Antibody Fv against a DUF3846 domain-containing protein: substitutions at the interface, trial by trial

Target, DUF3846 domain-containing protein (possibly one domain of it): MAALEYVTLTGRIGALVVDYVDADTHPDEQIVSGFCDIFPRRPAGEILWADVTPRRGLALAPFRTRFDVSLGGELVTIVGGPVEILACNDALPIDELIYDLVFSQVRYDKRDQYIAPFAIRTLDTTGTIDLADPTLERLKPLANLKPLPTK
Starting binder, an antibody Fv with heavy chain (HC) and light chain (LC): VH: QVQLVQSGAEVKKPGSSVKVSCKASGGSISNYVISWVRQAPGQGLEWMGGILPINDATNYAQKFQGRVTITADESTSTAYMELSSLRSEDTAVYYCAREGTPTPYGVIIIHDALDIWGQGTTVTVSS VL: QSALTQPASVSASPGQSITISCTGTSSDPGLLDLASWYQQHPGKAPKLLIFDVNERPSGVSHRFSGSKSGNTASLTISGLQAEDEADYYCASGLKKRGIVFGTGTKVTVL

This is the structural model for those sequences.
């Protein structure tokens, strides 16, 4: 039986920042913040009919995640839990599922920092994708995606 | 506790239009399907259409295609149903109702079950 | 006319069990794979009793149960009480994103 599968995303802010010139690998407390907005690369209005029992309709929507100072700058949901995204597997009627990642309001080591947007692919993946892994295939992002509105 | 609160009763003439509102209190409508269901006096329930505001998905029953427009305003957590070219057989109670299960994974699971209903809005069409 | 047919009425005495059927047309196989059931008292909005054929939402009495066999879904009310006197509707939307309601059944508690 096919089942819906999810992949955990991780990524410490310090490993994602392009320029962390102060060589302290344990930055002082409390000066870590930022958002990662996760955009499924799918047509607006699409409902994916999953091949599970009973058959289910799925709508994919973008959502916001954040970096948590109390976890050493690790990526978490807004409420502090593990970040998970739907994986592309044989339960879905699609060949690939790509996510565009847009970072905003990033502060690290007492400075505003920039993390360039990129995209990732999920394909029959279980477990974890570390966004800061230097071997991770980073795909070209869609142009002109904007951060989600701050609530 | 989420509640759906609808606009008040309306009396309309044939050929006119009516727009009924459905406001969510205690929660957002963005990640849910908001459906509209009507019930003529002494009759059963009839689905008219629905909207999923976050991805702009609308769907209308064939019977109402061309006469019904369903919209949503996420900033006020309010859905709207407008029915045009009213006839006397459009006299009914109009309900909004919510379905779907948002998840923390950016996925909304569609259940085909309406778990929260508004109180209903009586629309009377008479000359 | 609805594609989901229910008996017009069912009656029984308090404490008895009743079963309400909901039959789809043979032209729509699988229509009831996600059957749901609603209770409606006079002048009130419908209330969800059963979804996904046999699942109860939180707060719904275990006296209500659902099942499906072939092209027929069933709602069973055990231990019938006066407050169960209402109209009952089945629904399904599996083939389309829309919803089809059954013809409705009036339950009378004698």
């Amino acid at each position: 039986m096919a089942a819906l599968e999810y992949v955990t995303l991780t990524g410490r802010i310090g490993a994602l920042v392009v320029d962390y010139v102060d060589a302290d690998t344990h930055p002082d407390e409390q000066i870590v913040s930022g958002f990662c907005d996760i955009f499924p690369r799918r047509p607006a209005g699409e409902i994916l009919w999953a091949d599970v029992t009973p058959r289910r309709g799925l709508a994919l929507a973008p959502f916001r995640t954040r970096f948590d100072v109390s976890l050493g700058g690790e990526l978490v949901t807004i409420v502090g839990g593990p970040v998970e995204i739907l994986a592309c597997n044989d339960a879905l009627p699609i060949d690939e599922l790509i996510y565009d990642l847009v970072f905003s309001q990033v502060r690290y080591d007492k400075r505003d920092q920039y993390i360039a947007p990129f995209a990732i692919r999920t394909l029959d993946t279980t477990g974890t994708i570390d966004l800061a892994d230097p071997t991770l295939e980073r795909l070209k992002p869609l142009a002109n995606l904007k951060p989600l509105p701050t609530k | 506790q989420v509640q759906l609160v609808q606009s008040g009763a309306e009396v309309k003439k044939p050929g006119s239009s009516v727009k009924v509102s459905c406001k969510a209190s205690g929660g957002s409508i963005s990640n849910y399907v908001i459906s509209w269901v009507r019930q003529a006096p002494g009759q059963g329930l009839e689905w008219m259409g629905g909207i999923l505001p976050i991805n702009d998905a609308t769907n209308y029953a064939q019977k109402f295609q061309g006469r019904v427009t369903i919209t949503a305003d996420e900033s006020t957590s309010t859905a709207y149903m407008e029915l045009s070219s009213l006839r006397s057989e459009d006299t009914a109670v109009y309900y909004c109702a919510r379905e779907g299960t948002p998840t923390p994974y950016g996925v909304i699971i569609i259940h085909d079950a309406l778990d929260i209903w508004g109180q209903g809005t009586t629309v009377t069409v008479s000359s | 006319q609805s594609a989901l047919t229910q008996p017009a009425s069912v009656s029984a005495s308090p404490g008895q069990s009743i079963t309400i059927s909901c039959t789809g047309t043979s032209s729509d196989p699988g229509l009831l794979d996600l059957a749901s059931w609603y209770q409606q008292h006079p002048g009130k909005a419908p209330k969800l009793l059963i979804f996904d054929v046999n699942e109860r939402p939180s707060g719904v009495s275990h006296r209500f149960s659902g099942s499906k066999s072939g092209n027929t879904a069933s709602l069973t009310i055990s231990g019938l009480q006066a407050e169960d006197e209402a109209d009952y509707y089945c629904a399904s939307g599996l083939k389309k994103r829309g919803i089809v309601f059954g013809t409705g059944t009036k339950v009378t508690v004698l």

Every structure and every binding result below was computed by a model; none was measured at the bench. Binder residues carry an HC or LC prefix, target residues are called the target's, and numbering runs sequentially along each chain.

The site was mostly a greasy strand, the target's Arg56 to Ala61, with Tyr6, Trp49, Phe63, Glu84 and Leu86 around it. The long CDR-H3 did most of the work. The backbones of HC Gly106, HC Ile108 and HC Ile110 hydrogen-bonded to the backbones of the target's Ala61, Ala59 and Gly57, while HC Val107 sat against Leu58, Leu60 and Leu86. HC Ile54 in CDR-H2 covered Ala61. The target's Arg56, the main charge here, was held by a salt bridge from LC Asp52 in CDR-L2 and a hydrogen bond from HC His111. Each trial below was built on the working design, meaning the best one so far.

Trial 1 combined HC Tyr105 to Trp with LC Leu94 to Phe. HC Tyr105, in CDR-H3, lay against the target's Tyr6 and Glu84; LC Leu94, in CDR-L3, had no steady contact. Predicted outcome: no change in affinity, so the working design stayed as it was. The new Trp moved over to the target's Phe63, and LC Phe94 still touched nothing steadily. One aromatic had replaced another, which probably explains the small effect.

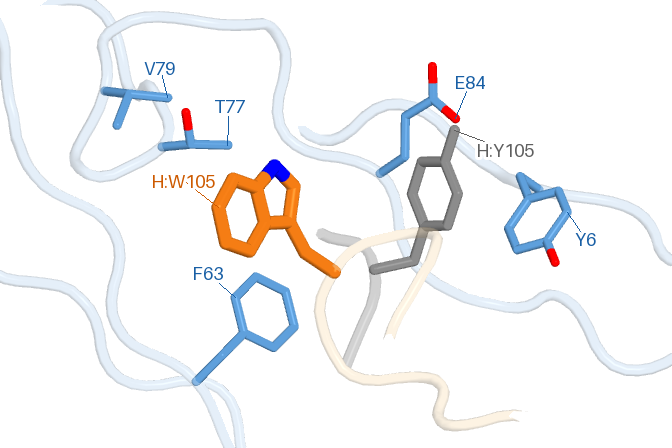
HC Tyr105 to Trp near the target's Tyr6, Phe63 and Glu84, with the old side chain in gray, the new one in orange and the target's residues in blue. Dashes in these pictures mark polar contacts in a single prediction; only those that persist from model to model count as bonds in the text.

Trial 2 made four substitutions: HC Ile54 to Phe, HC Ile109 to Val, HC Ile110 to Val and, again, LC Leu94 to Phe. HC Ile54 covered the target's Ala61, HC Ile109 grazed Arg56, Gly57 and Leu58, and HC Ile110 both bonded to and packed against Gly57. With all four present, predicted binding appeared heavily diminished, and the working design was kept. The model found no arrangement it trusted, so there were no new contacts to read. Val is smaller than Ile, and lost contact area in CDR-H3 may have contributed, but the trial could not separate that from the bulkier Phe at HC 54.

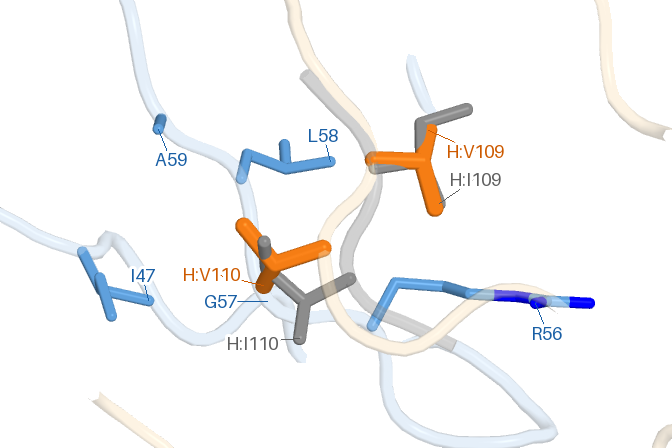
HC Ile110 to Val and HC Ile109 to Val beside the target's Ile47, Arg56, Gly57, Leu58 and Ala59.

Trial 3 stayed with the same CDR-H3 pair: HC Ile109 to Met and HC Ile110 to Ser. The old residues had the contacts just described. This variant was predicted to be a far weaker binder of the target than the working design, which was therefore retained. Again no dependable complex was predicted. A small polar Ser was likely a poor substitute for Ile against a greasy strand, though Met at HC 109 may have shared the blame.

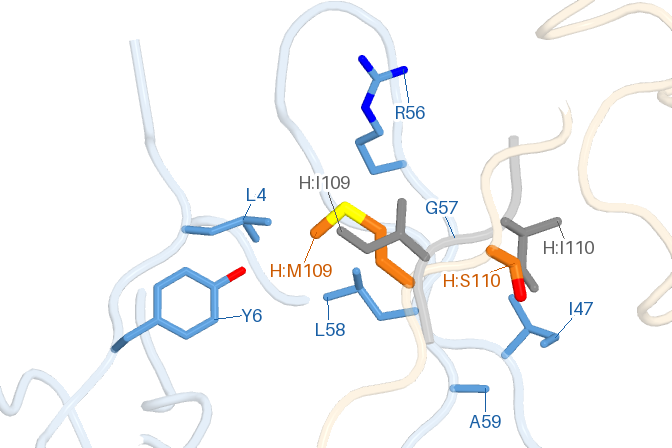
HC Ile110 to Ser and HC Ile109 to Met near the target's Ile47, Arg56, Gly57 and Leu58.

Trial 4 paired HC Leu52 to Ile, in CDR-H2, with HC Gly106 to Leu, in CDR-H3. HC Leu52 only brushed the target's Ala59, while HC Gly106 made the backbone hydrogen bond to Ala61. Set against the working design, the variant was predicted to be a much weaker binder, and it was dropped. The model could not place it reliably. Gly has no side chain, so the bulk of Leu at HC 106 was a plausible cause, but not an isolated one.

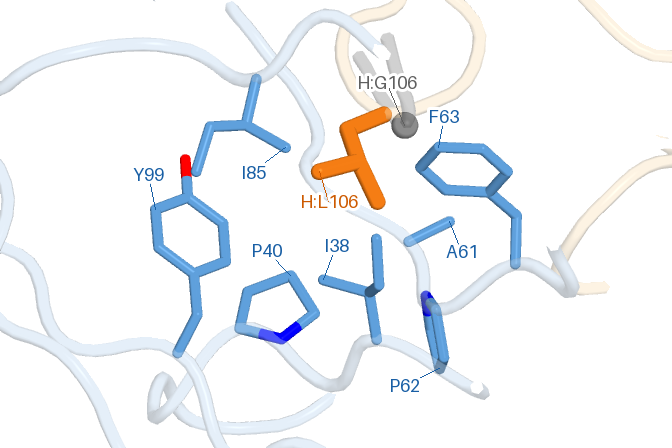
HC Gly106 to Leu near the target's Ala61, Pro62 and Phe63.

Trial 5 changed four CDR-H3 residues: HC Pro104 to Glu, HC Gly106 to Val, HC Ile109 to Lys and HC Ile110 to Val. HC Pro104 had slight contact with the target's Phe63; the other three were as before. The model classed the combination as strongly affinity-reducing, and the working design did not change. No credible pose came out. Lys at HC 109 would have brought positive charge towards the target's Arg56, one likely problem among several possible ones.

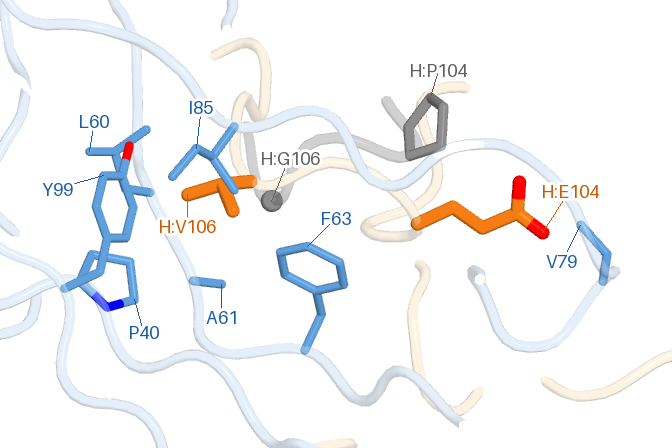
HC Gly106 to Val and HC Pro104 to Glu near the target's Leu60, Ala61 and Phe63.

Trial 6 tested HC Tyr105 to Arg with HC Ile108 to Phe. HC Tyr105 lay on the target's Tyr6 and Glu84, and HC Ile108 held Ala59 through its backbone. Predicted outcome: a large loss of affinity, with the working design left in place. The opposite charge of Glu84 did not rescue the Arg, as the model was unsure how the variant would sit at all. The larger Phe at HC 108 may have disturbed the strand pairing, but the two effects could not be told apart.

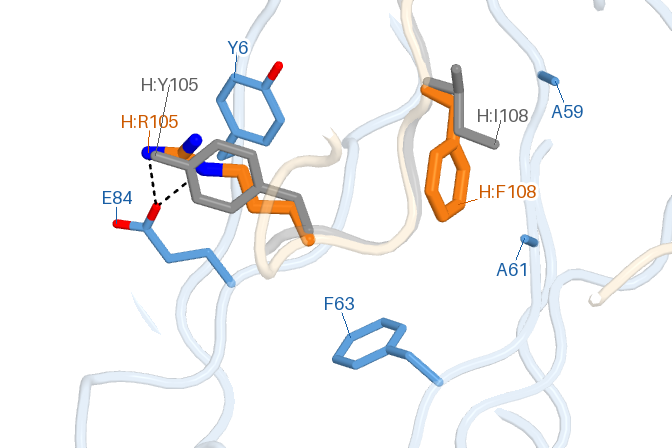
HC Tyr105 to Arg and HC Ile108 to Phe near the target's Tyr6, Ala59, Ala61 and Glu84.

Trial 7 brought in HC Asn31 to Tyr (CDR-H1), HC Asn55 to Phe (CDR-H2), HC His111 to Phe (CDR-H3) and LC Gly30 to Asp (CDR-L1). HC Asn31 and LC Gly30 had no steady contact, HC Asn55 skimmed the target's Ala44 and Gly45, and HC His111 hydrogen-bonded to Arg56. In the presence of all four, predicted binding appeared enhanced, and this became the working design. HC Tyr31 now covered Ala61 and Phe63 and hydrogen-bonded to the backbone of Pro62. HC Phe55 spread over Ala44, Gly45, Leu60 and Ala61, and HC Phe111 lay on Trp49. LC Asp30 touched nothing steadily. Nearby, HC Pro104 took over contact with Tyr6 and Glu84, and HC Tyr105 shifted to Phe63. The added aromatic surface probably suited this greasy patch, though no single change could claim the gain.

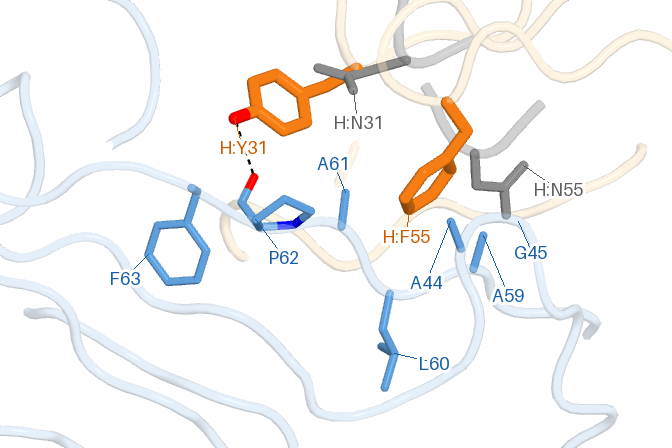
HC Asn55 to Phe and HC Asn31 to Tyr near the target's Ala44, Gly45, Leu60, Ala61 and Pro62.

Trial 8 joined HC Ser28 to Val, in CDR-H1, with HC Tyr105 to Phe. HC Ser28 had no steady contact; HC Tyr105 now lay on the target's Phe63, Thr77 and Val79. The variant was predicted to be a weaker binder than the working design, which stood. HC Phe105 kept all three contacts and added Ile78, so the contacts did not explain the drop. Losing the polar hydroxyl of Tyr was one possible factor.

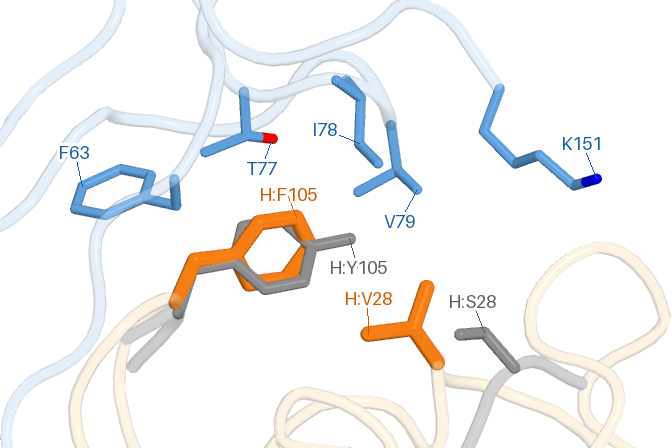
HC Tyr105 to Phe and HC Ser28 to Val near the target's Phe63, Thr77, Ile78 and Val79.

Trial 9 altered both chains: HC Pro104 to Val, HC Ile108 to Leu, LC Asp33 to Thr and LC Lys95 to Arg. HC Pro104 lay on the target's Tyr6 and Glu84, HC Ile108 paired with and covered Ala59, LC Asp33 grazed Pro54, and LC Lys95 rested on Trp49. Compared with the working design, the variant was predicted to be a far weaker binder, and it went no further. The predicted complex was too uncertain to interpret, and with four contacting residues changed at once, no cause could be singled out.

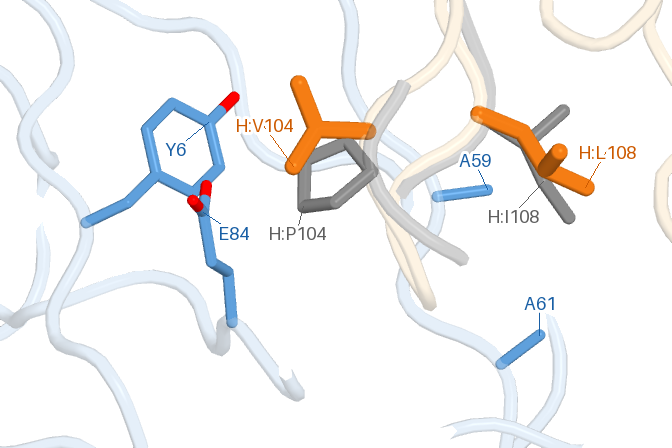
HC Ile108 to Leu and HC Pro104 to Val near the target's Tyr6, Ala59, Ala61 and Glu84.

Trial 10 put in HC Phe55 to Ala, HC Pro104 to Ser, HC Phe111 to Lys and LC Leu34 to Gln. The first three replaced the contacts described above, and LC Leu34, in CDR-L1, sat on the target's Pro54. The model classed the set as affinity-neutral, so the working design carried on. HC Ala55 kept only a backbone hydrogen bond to Gly45, HC Ser104 lost its contacts, and HC Lys111 lay against Arg56 despite the matching charge. LC Gln34 stayed on Pro54 and gained a hydrogen bond to Arg56, which may have offset some of the losses.

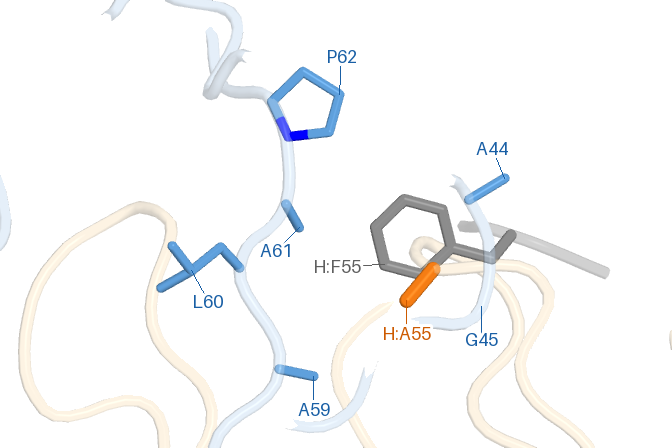
HC Phe55 to Ala near the target's Ala44, Gly45, Leu60 and Ala61.

Trial 11 combined HC Tyr105 to Asn with HC Ile110 to Phe. HC Tyr105 lay on the target's Phe63, Thr77 and Val79; HC Ile110 covered Ile47, Gly57, Leu58 and Ala59 and bonded to Gly57 through its backbone. Predicted outcome: a gain of affinity, and the pair was carried forward. HC Asn105 kept Phe63, reached Glu84 and hydrogen-bonded to that residue's backbone. HC Phe110 kept every contact of the old Ile. The new polar bond and the larger aromatic face were both plausible contributors.

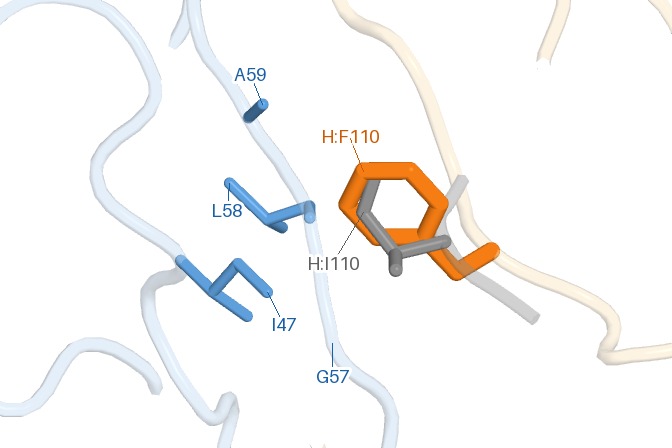
HC Ile110 to Phe against the target's Ile47, Gly57, Leu58 and Ala59.

Trial 12 made two conservative swaps, HC Ile54 to Val and HC Val107 to Ile. HC Ile54 covered the target's Ala61 and HC Val107 covered Leu60. With both in place, predicted binding appeared unaffected, and the working design was unchanged. HC Val54 still covered Ala61, while HC Ile107 touched Tyr6 and Leu86 as well as Leu60. All four side chains are greasy and similar in size, which fits a neutral result.

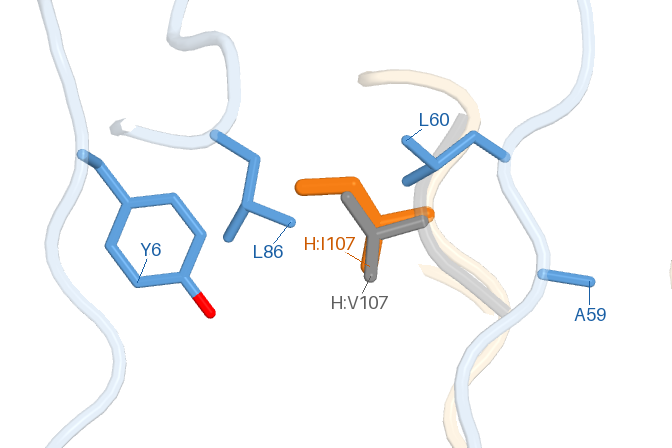
HC Val107 to Ile near the target's Tyr6, Leu60 and Leu86.

Trial 13 tried HC Phe55 to Met with LC Asp52 to Asn. HC Phe55 covered the target's Ala44, Gly45 and Ala61; LC Asp52 held Arg56 in a salt bridge. Predicted affinity for this variant came out lower than for the working design, which was kept. HC Met55 retained Ala61 and met Leu60 but left Ala44 and Gly45, and LC Asn52 merely grazed Arg56. Asn carries no charge, so the salt bridge was gone, a likely part of the loss.

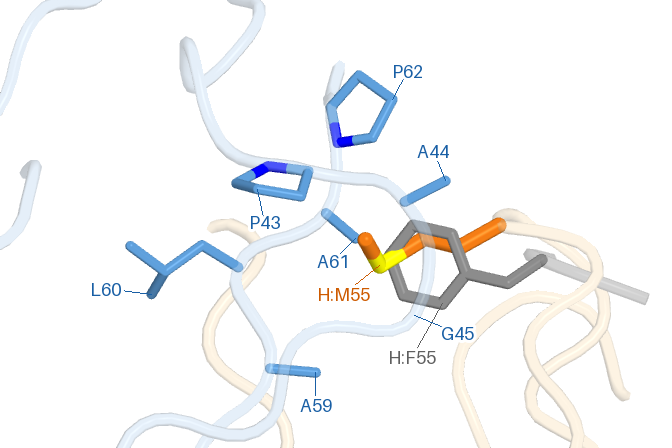
HC Phe55 to Met near the target's Ala44, Gly45, Leu60 and Ala61.

Trial 14 used HC Phe55 to Asn, HC Ile108 to Val, HC Ile109 to Pro and LC Leu34 to Phe. HC Phe55 and LC Leu34 were placed as before, HC Ile108 bonded to the target's Ala59 through its backbone, and HC Ile109 now lay on Arg56. Beside the working design, the variant was predicted to be a weaker binder and was set aside. HC Asn55 and HC Pro109 made only glancing contacts. HC Val108 kept its backbone bond, and LC Phe34 gained Arg55 and Arg56. Small, polar Asn probably covered the greasy patch less well than Phe, although three other changes were present.

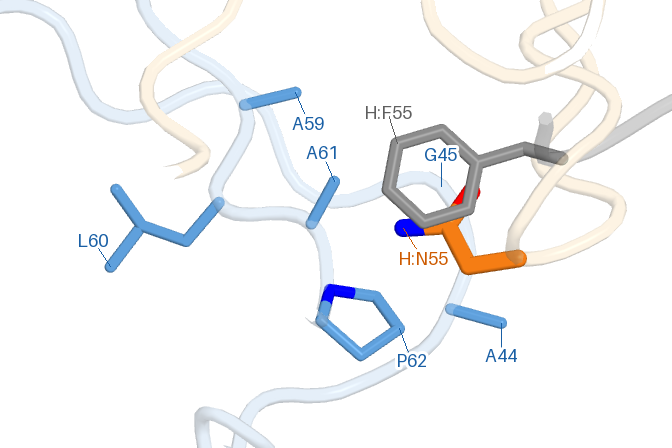
HC Phe55 to Asn near the target's Ala44, Gly45, Leu60, Ala61 and Pro62.

Trial 15 moved to the start of CDR-H3 with HC Gly100 to Leu and HC Thr101 to Ser. Neither old residue had a steady contact with the target. The model classed the pair as affinity-enhancing, and it entered the working design. Neither new residue touched the target steadily either, so the contacts gave no reason for the gain.

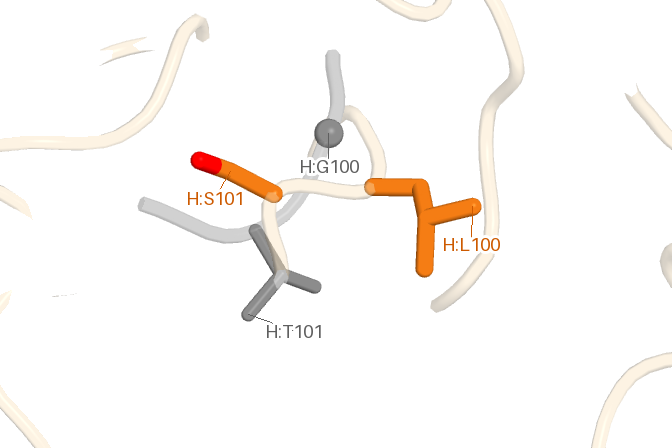
HC Gly100 to Leu and HC Thr101 to Ser, with no target residue close enough to be drawn.

Trial 16 tested HC Phe110 to Leu with LC Leu34 to Ser. HC Phe110 covered the target's Ile47, Gly57, Leu58 and Ala59 and kept its backbone bond to Gly57; LC Leu34 sat on Pro54. Predicted outcome: a loss of affinity, so the working design was left unchanged. HC Leu110 kept the backbone bond but lost Leu58 and Ala59, and LC Ser34 lost Pro54. Both new side chains were smaller, which probably cost greasy contact.

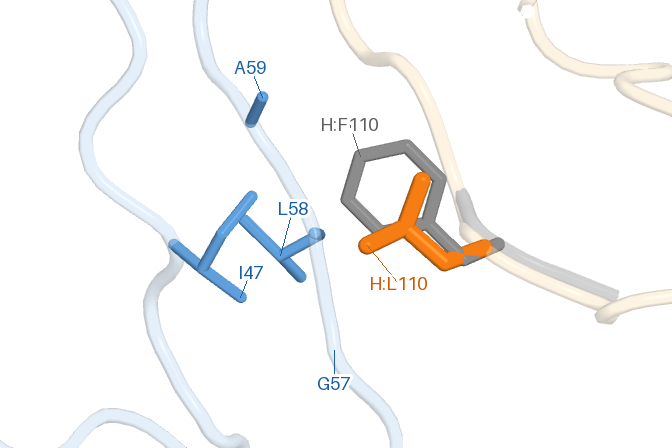
HC Phe110 to Leu near the target's Ile47, Gly57, Leu58 and Ala59.

The overall best was therefore the trial 15 design, which carried the substitutions of trials 7, 11 and 15 and was predicted to be a far stronger binder than the start.

Final binder, HC and LC: VH: QVQLVQSGAEVKKPGSSVKVSCKASGGSISYYVISWVRQAPGQGLEWMGGILPIFDATNYAQKFQGRVTITADESTSTAYMELSSLRSEDTAVYYCARELSPTPNGVIIFFDALDIWGQGTTVTVSS VL: QSALTQPASVSASPGQSITISCTGTSSDPDLLDLASWYQQHPGKAPKLLIFDVNERPSGVSHRFSGSKSGNTASLTISGLQAEDEADYYCASGLKKRGIVFGTGTKVTVL

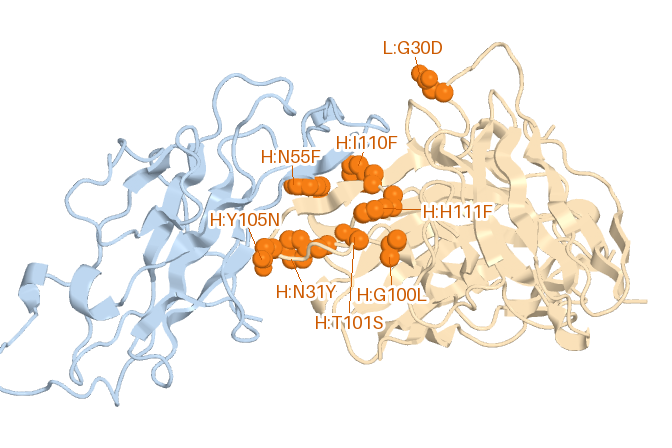
The whole final complex, with the target in pale blue, the binder in pale orange and the side chains that differ from the start as orange spheres.

For this target, the predictions favored a CDR-H3 that pairs with the strand from Gly57 to Ala61 through the backbones of HC 106, 108 and 110. Gly was the safe choice at HC 106, since both trials with a larger residue there fared far worse, though never on that change alone. Ile was best kept at HC 108 and HC 109, where every replacement came in a losing set. HC 110 wanted a large greasy side chain: Phe arrived with a gain, and Val, Ser and Leu all came with losses. HC 54 and HC 107 accepted a swap between Ile and Val.

Around that core, Tyr at HC 31 and Phe at HC 55 suited the patch near Ala44, Gly45 and Ala61. Met and Asn at HC 55 came with losses, but Ala there sat in a neutral set, so the need for Phe is not settled. HC 111 was also unclear, as Phe came with a gain and Lys with no change. At HC 105, Asn was in a winning pair, Trp was tolerated, and Phe and Arg were in losing sets. On the light chain, a negative charge at LC 52 answered the target's Arg56, and Leu at LC 34 covered Pro54, with Gln a possible alternative. The things to avoid were bulk at HC 106, small or polar side chains at HC 110, and loss of the charge at LC 52. Most of these changes were tested in company, so each lesson is worth testing by itself.